# Mutations at the interface of a nanobody and a Streptomyces recombinase

The starting design was a nanobody (VHH) modelled against a recombinase family protein from Streptomyces. It lay along a helical stretch of the target, touching it with both framework and loop residues, while its CDR3 also reached a neighbouring target loop.

Target sequence: MTAVPDTQAPLAFIYDRCASRDACSRRELDMRLLGCHAYADREGWVLAGGPWLDHGADALSTHRPQLSMLVGAMQAEAGRRAVLCLVHDWGRLATDTTHRLRLQQRIVEAGGWTATAFGESDEHTVRAVLMGRQQ

Starting nanobody: QLQLVESGGGLVQAGGSLRLSCTASGSIYLMGWFRQGPGKEREFVAVINYEDGSTYYVDSVKGRFTISRDNAKNTLYLQMNSLKSEDTAVYYCAAISEENPDKIYWGKGTRVTVSS

The predicted pose of the binder on its target:
Amino acid sequence: MTAVPDTQAPLAFIYDRCASRDACSRRELDMRLLGCHAYADREGWVLAGGPWLDHGADALSTHRPQLSMLVGAMQAEAGRRAVLCLVHDWGRLATDTTHRLRLQQRIVEAGGWTATAFGESDEHTVRAVLMGRQQ
Amino acid sequence: QLQLVESGGGLVQAGGSLRLSCTASGSIYLMGWFRQGPGKEREFVAVINYEDGSTYYVDSVKGRFTISRDNAKNTLYLQMNSLKSEDTAVYYCAAISEENPDKIYWGKGTRVTVSS
């Protein structure tokens, strides 16, 4: 158990969705993207391309093709550095709590956690799961 | 490397107006304003999309502030009307460039003080 810090900054993967005229307006998306960029900069995170953005019916489906691509990209990096999915707010994953938790579980299975641009995250829960797996 | 230079801050009485400017040195995708009041975290104020000109404002400034741009000068403006003491802050220009969309660029800020 070494105390030497990892010098490689976490990779942040920005996810958003636009299901309807209210959630998908260009005005709100622009604010959310700028907010996520500002938050990642504050935290010292490196952005990993993107954003990954699901539109229309894809934004409401359990499949979420762009989130699936994001999960794959996270999985490819997770063995080498800390990875996380950054959303502006929890509604960017889903407004229904059951659906949101299922999507967060897909992110955990890729080896990372989810955070919002308001400082909320499931990092503590995810770390407990990952530590349990190592035992 | 995108450079941003703000100007236009100052001291103004409540109810007054100020116009902030931010000149950019490169190609812009999104450009906007954040502010940081005393003892507070930096917060979003307004954004304009350079592709289609659409704008969005935080609720606390809606109807009082107007974001706009001059394409020829690559300059962003924030017209601030009906200023309140809670608008006192350092205002920062922020941008995401077309060529490096993974980075956000910041100006050094311009101070706005609203006195009663």

Numbering is sequential along each chain and follows no antibody scheme. Binder Phe34, Phe44, Val47 and Ile96 gathered around target Leu34, while binder Ile104 and Trp106 covered target Ala38. Salt bridges flanked this patch, from binder Asp52 to target Arg26 and from binder Glu41 to target Arg42.

All structures and binding effects here were computed, not measured, and may be mistaken. Each variant was compared with the baseline, the best design up to that point.

## Lys103Asp

Lys103Asp was predicted to impair binding severely. The lysine had only grazed target His37, yet reversing its charge left the nanobody without a reliable placement. So slight a contact does not explain the loss.

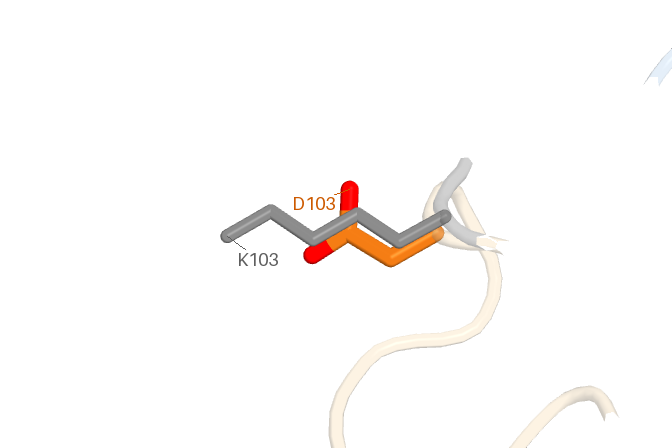
Lys103Asp laid onto the baseline pose, old side chain gray and new orange, with no target residue (blue in other close-ups) near enough to draw. Here and below, any dashes link polar atoms that lie close in one sampled model; the description keeps to bonds found in a majority of the models.

## Ile96Val

With Ile96Val, the modelled interaction got much weaker. The isoleucine had rested against target Leu34 and His37, and the variant's position was uncertain. Valine is just one carbon smaller, which suggests that this central space needed to be filled closely.

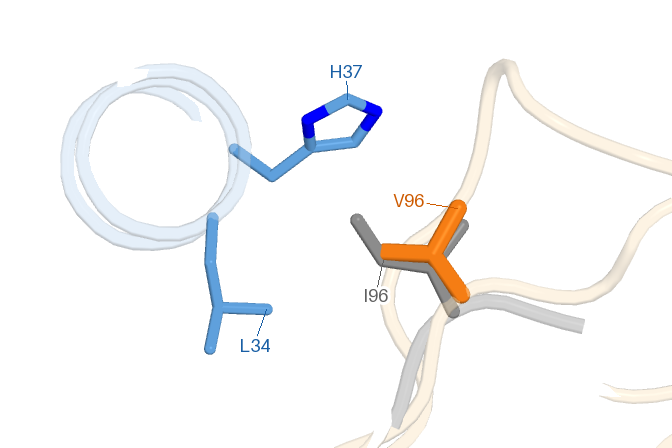
Ile96Val beside target Leu34 and His37.

## Leu30Asn

Leu30Asn was far inferior by the score. Binder Leu30 had packed against target Asp30, and no dependable complex emerged with asparagine. The two side chains are similar in size, so leucine's nonpolar surface may have mattered even beside an acid.

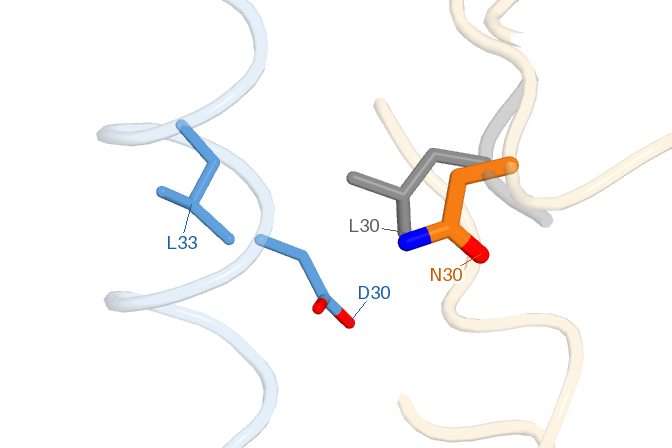
Leu30Asn laid onto the baseline pose, with target Asp30 and Leu33.

## Tyr29Lys/Ile104Tyr

Together, Tyr29Lys/Ile104Tyr were predicted to be very harmful. Binder Tyr29 had brushed target Asp30 and Leu33, whereas Ile104 sat against target His37, Ala38 and Asp41. A ring at 104 might have crowded the helix, but the variant could not be placed reliably, and neither mutation was tested alone.

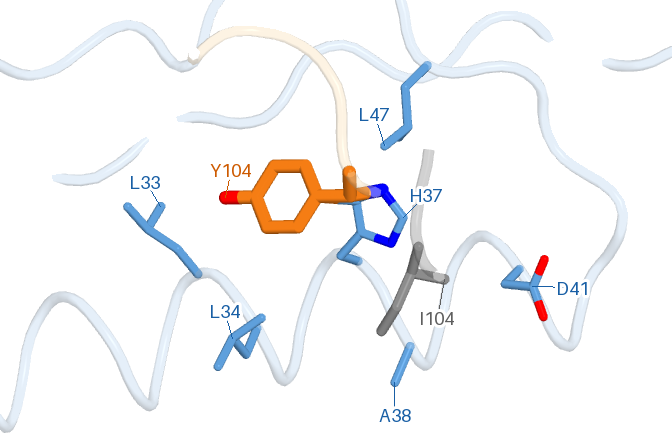
Ile104Tyr among target Leu33, Leu34, His37, Ala38, Asp41 and Leu47.

## Val47Ile

Val47Ile greatly weakened the modelled interaction. Binder Val47 had fitted against target Asp30, Met31 and Leu34, and isoleucine yielded no convincing arrangement. Both are hydrophobic and beta-branched, so a lack of room for the extra carbon seems plausible.

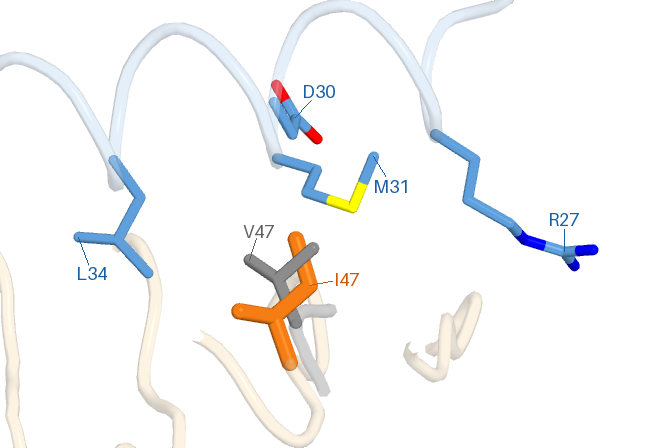
Val47Ile with target Arg27, Asp30, Met31 and Leu34.

## Leu30His

Leu30His was predicted to impair binding sharply. Histidine could in principle hydrogen-bond to target Asp30, but no trustworthy pose supported that. As with asparagine, a polar group appeared to be a poor substitute for leucine's aliphatic packing.

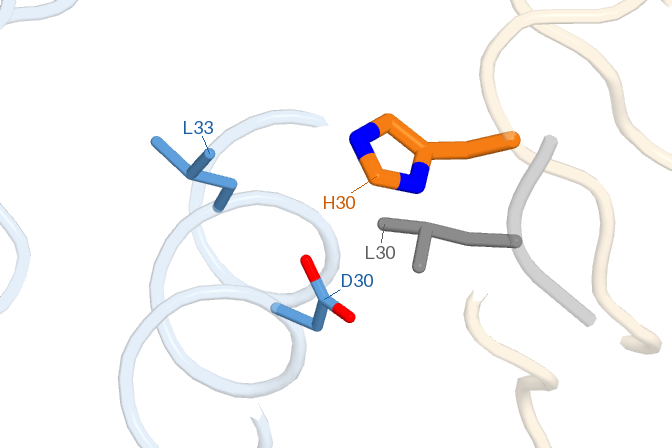
Leu30His near target Asp30 and Leu33.

## Thr55Gln

By the score, Thr55Gln was far inferior. The threonine had made only glancing contact with target Arg27, which leaves the variant's uncertain placement unexplained. Losing a beta-branched residue may have disturbed the nanobody's own strand.

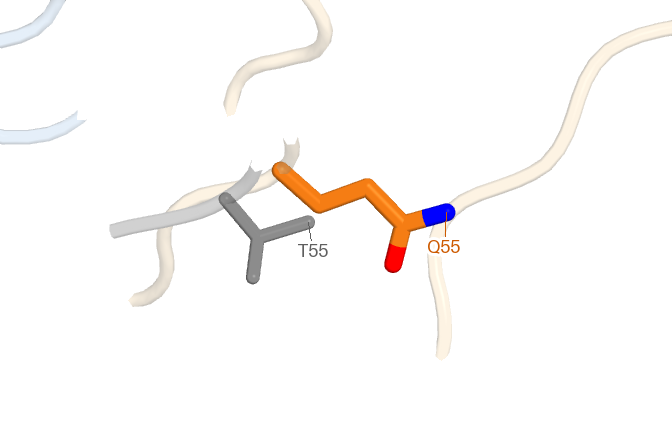
Thr55Gln, with no target residue close enough to draw.

## Tyr29Asp/Asp102Asn

The modelled interaction became much weaker with Tyr29Asp/Asp102Asn. Binder Tyr29 had skimmed target Asp30 and Leu33, and binder Asp102 had leaned on target Leu47. A new carboxylate near target Asp30 could have been repelled, but the variant had no clear pose and did not separate the two mutations.

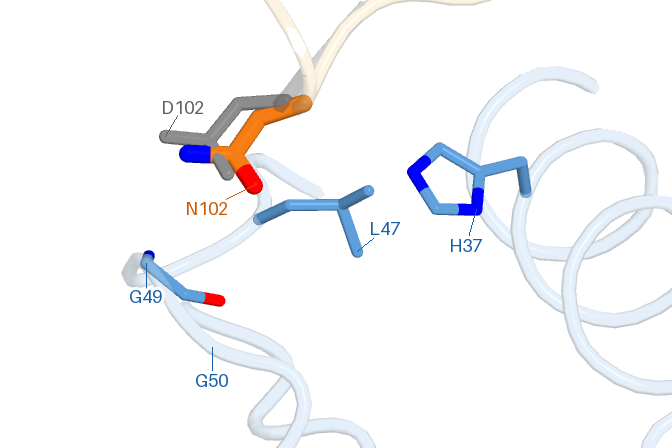
Asp102Asn laid onto the baseline pose, with target His37, Leu47, Gly49 and Gly50.

## Leu30Phe/Tyr56Trp

Leu30Phe/Tyr56Trp was predicted to be strongly harmful. Binder Leu30 had met target Asp30, and binder Tyr56 had lain across target Arg27, Glu28 and Met31. Either larger replacement might have disrupted that fit, since no credible complex resulted. The starting design remained the baseline.

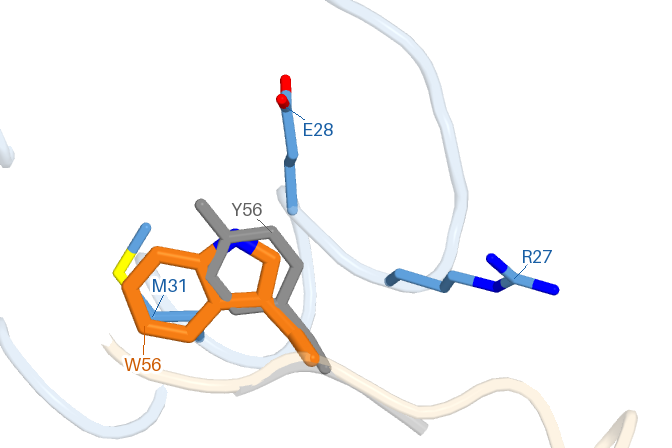
Tyr56Trp laid onto the baseline pose, with target Arg27, Glu28 and Met31.

## Ser54Glu/Tyr56Asn

Ser54Glu/Tyr56Asn was predicted to improve binding and became the baseline. Where serine had scarcely reached target Arg27 and Asp30, Glu54 packed against the arginine and formed a salt bridge with it. Binder Asn56 kept contact with target Arg27 and Met31 and hydrogen-bonded to target Glu28 and the Arg27 backbone. Binder Glu51 also gained a salt bridge to target Arg26. Better polar pairing at this charged end of the helix probably helped, though neither mutation can take sole credit.

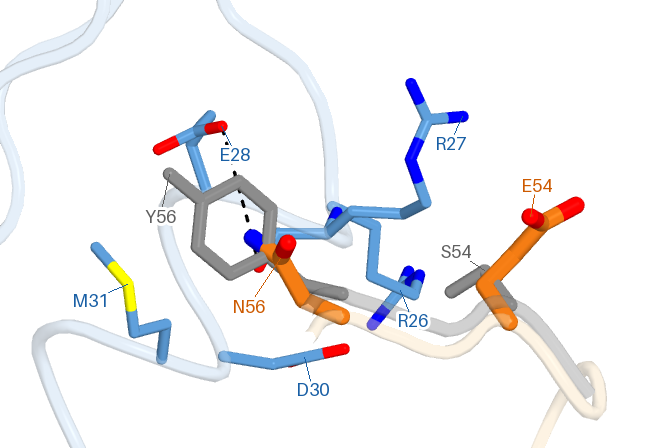
Ser54Glu/Tyr56Asn with target Arg26, Arg27, Glu28, Asp30 and Met31.

## Asp102Asn

Asp102Asn alone strengthened the modelled interaction and was carried forward. Both side chains packed against target Leu47, so the contacts offer no direct explanation. A neutral amide may have been easier to shield from water than a carboxylate. The result also pointed to Tyr29Asp as the liability in the earlier pair, although the background had changed.

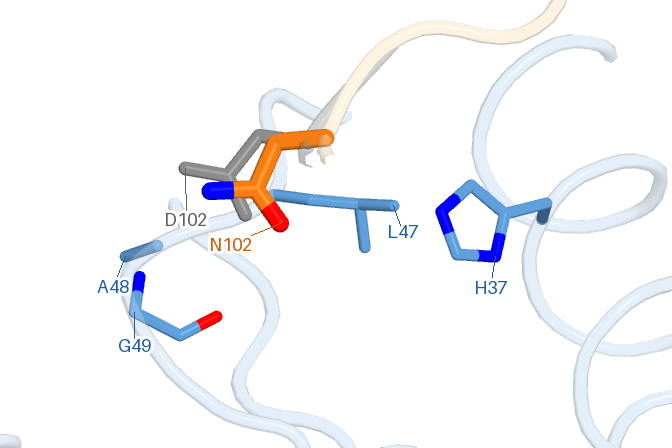
Asp102Asn beside target His37, Leu47, Ala48 and Gly49.

## Val47Phe/Asp52Gly

Val47Phe/Asp52Gly was far inferior by the score and was dropped. In this baseline, binder Val47 packed against target Met31 and Leu34, while binder Asp52 hardly touched target Arg26. The variant's placement was unreliable. Crowding at 47 would agree with Val47Ile, but glycine could also have loosened the binder's loop.

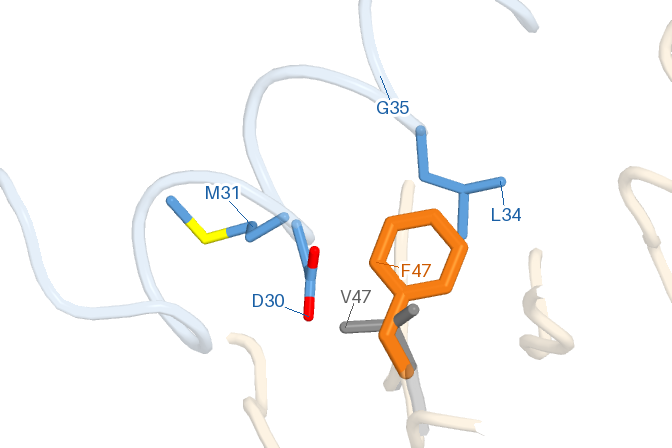
Val47Phe laid onto the baseline pose, with target Asp30, Met31, Leu34 and Gly35.

## Asn56Tyr/Glu98Pro

Asn56Tyr/Glu98Pro was predicted to be helpful, and both mutations were kept. The restored tyrosine traded asparagine's hydrogen bonds for packing across target Arg27, Glu28 and Met31, and binder Glu54 regained packing against Arg27. Neither glutamate nor proline at binder position 98 held a steady target contact. Proline may have stiffened CDR3, but its contribution could not be separated from tyrosine's.

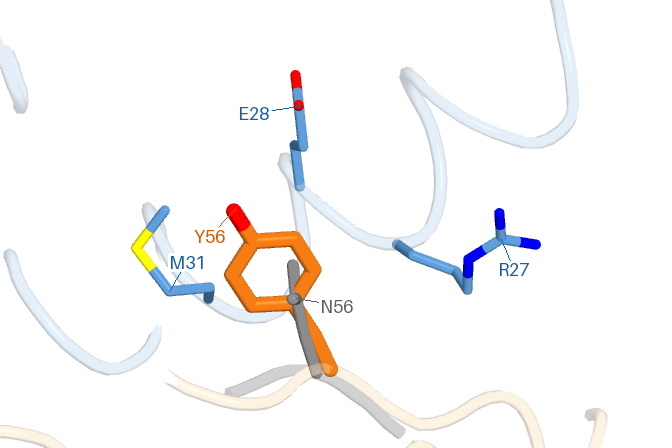
Asn56Tyr with target Arg27, Glu28 and Met31.

## Leu30Tyr/Ile104Tyr

Leu30Tyr/Ile104Tyr made the modelled interaction much weaker, leaving the baseline unchanged. Rings replaced the aliphatic side chains that had touched target Asp30 and target His37, Ala38 and Asp41, and the complex became poorly defined. Excess bulk would fit the earlier aromatic substitutions at both positions, though all came paired with another mutation.

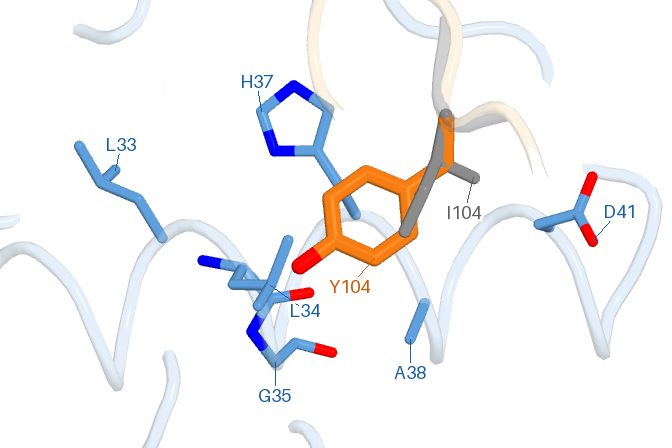
Ile104Tyr laid onto the baseline pose, with target Leu33, Leu34, Gly35, His37, Ala38 and Asp41.

## Asp52Ser/Glu54Ser

Asp52Ser/Glu54Ser was predicted to be harmless, but brought no clear gain and was not kept. Binder Ser52 lost the salt bridge to target Arg26, and binder Ser54 still packed against target Arg27 without a charge pair. Removing Asp52 also removed a like charge near target Asp30, which may have offset those losses. Alternatively, the two bridges contributed little in this background.

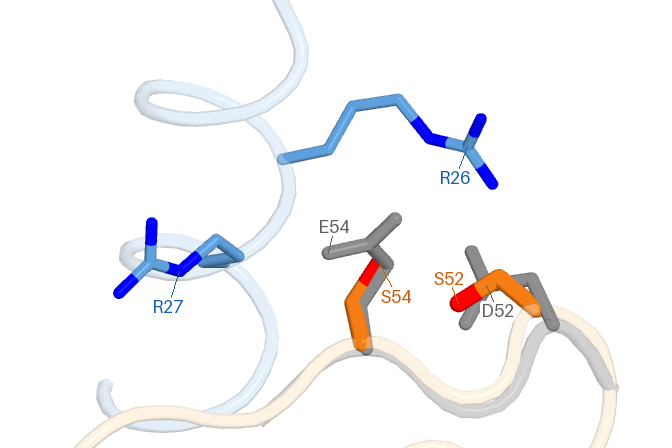
Asp52Ser/Glu54Ser with target Arg26 and Arg27.

## The final design: Ser54Glu/Glu98Pro/Asp102Asn

The best design carried Ser54Glu/Glu98Pro/Asp102Asn, with position 56 back at tyrosine, and was far superior to the start by the score. In its confidently modelled interface, binder Asn102 also hydrogen-bonded to the backbone of target Gly49.

Final nanobody: QLQLVESGGGLVQAGGSLRLSCTASGSIYLMGWFRQGPGKEREFVAVINYEDGETYYVDSVKGRFTISRDNAKNTLYLQMNSLKSEDTAVYYCAAISPENPNKIYWGKGTRVTVSS

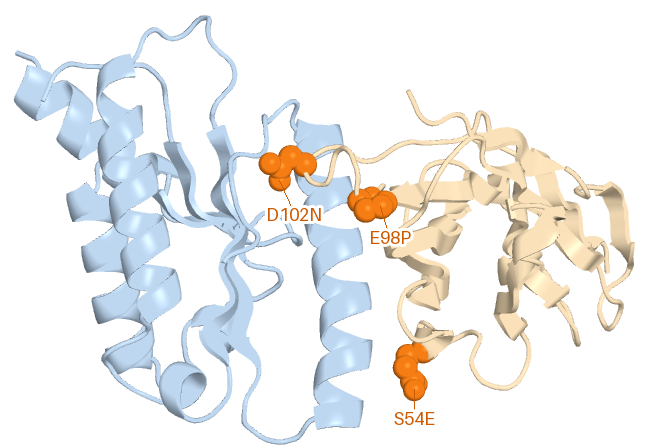
The final complex, target pale blue and binder pale orange, with side chains that differ from the start as orange spheres.

## What this target wants from a binder

The predictions favored a closely fitted hydrophobic surface over target Met31, Leu34, His37 and Ala38. Binder Phe34, Phe44 and Trp106 supplied aromatic contacts but were never varied. Size appeared critical at Val47 and Ile96, where adding or removing a carbon, respectively, was predicted to be very harmful. Every variant that replaced binder Leu30 or Ile104 also fared poorly, supporting aliphatic side chains there.

At the edges, the predictions favored neutral asparagine at binder 102, beside target Leu47. The region around target Arg26 and Arg27 was more permissive, accepting tyrosine or asparagine at binder 56 and either acids or serines at 52 and 54. Binder Pro98 belonged to the best combination without steadily touching the target.

The computed results argued against polar residues at binder 30 and, less directly, against aromatic rings at 30, 47 and 104. Light contact did not make a position free to change: variants altering binder Tyr29, Thr55 or Lys103 were all predicted to bind much more weakly.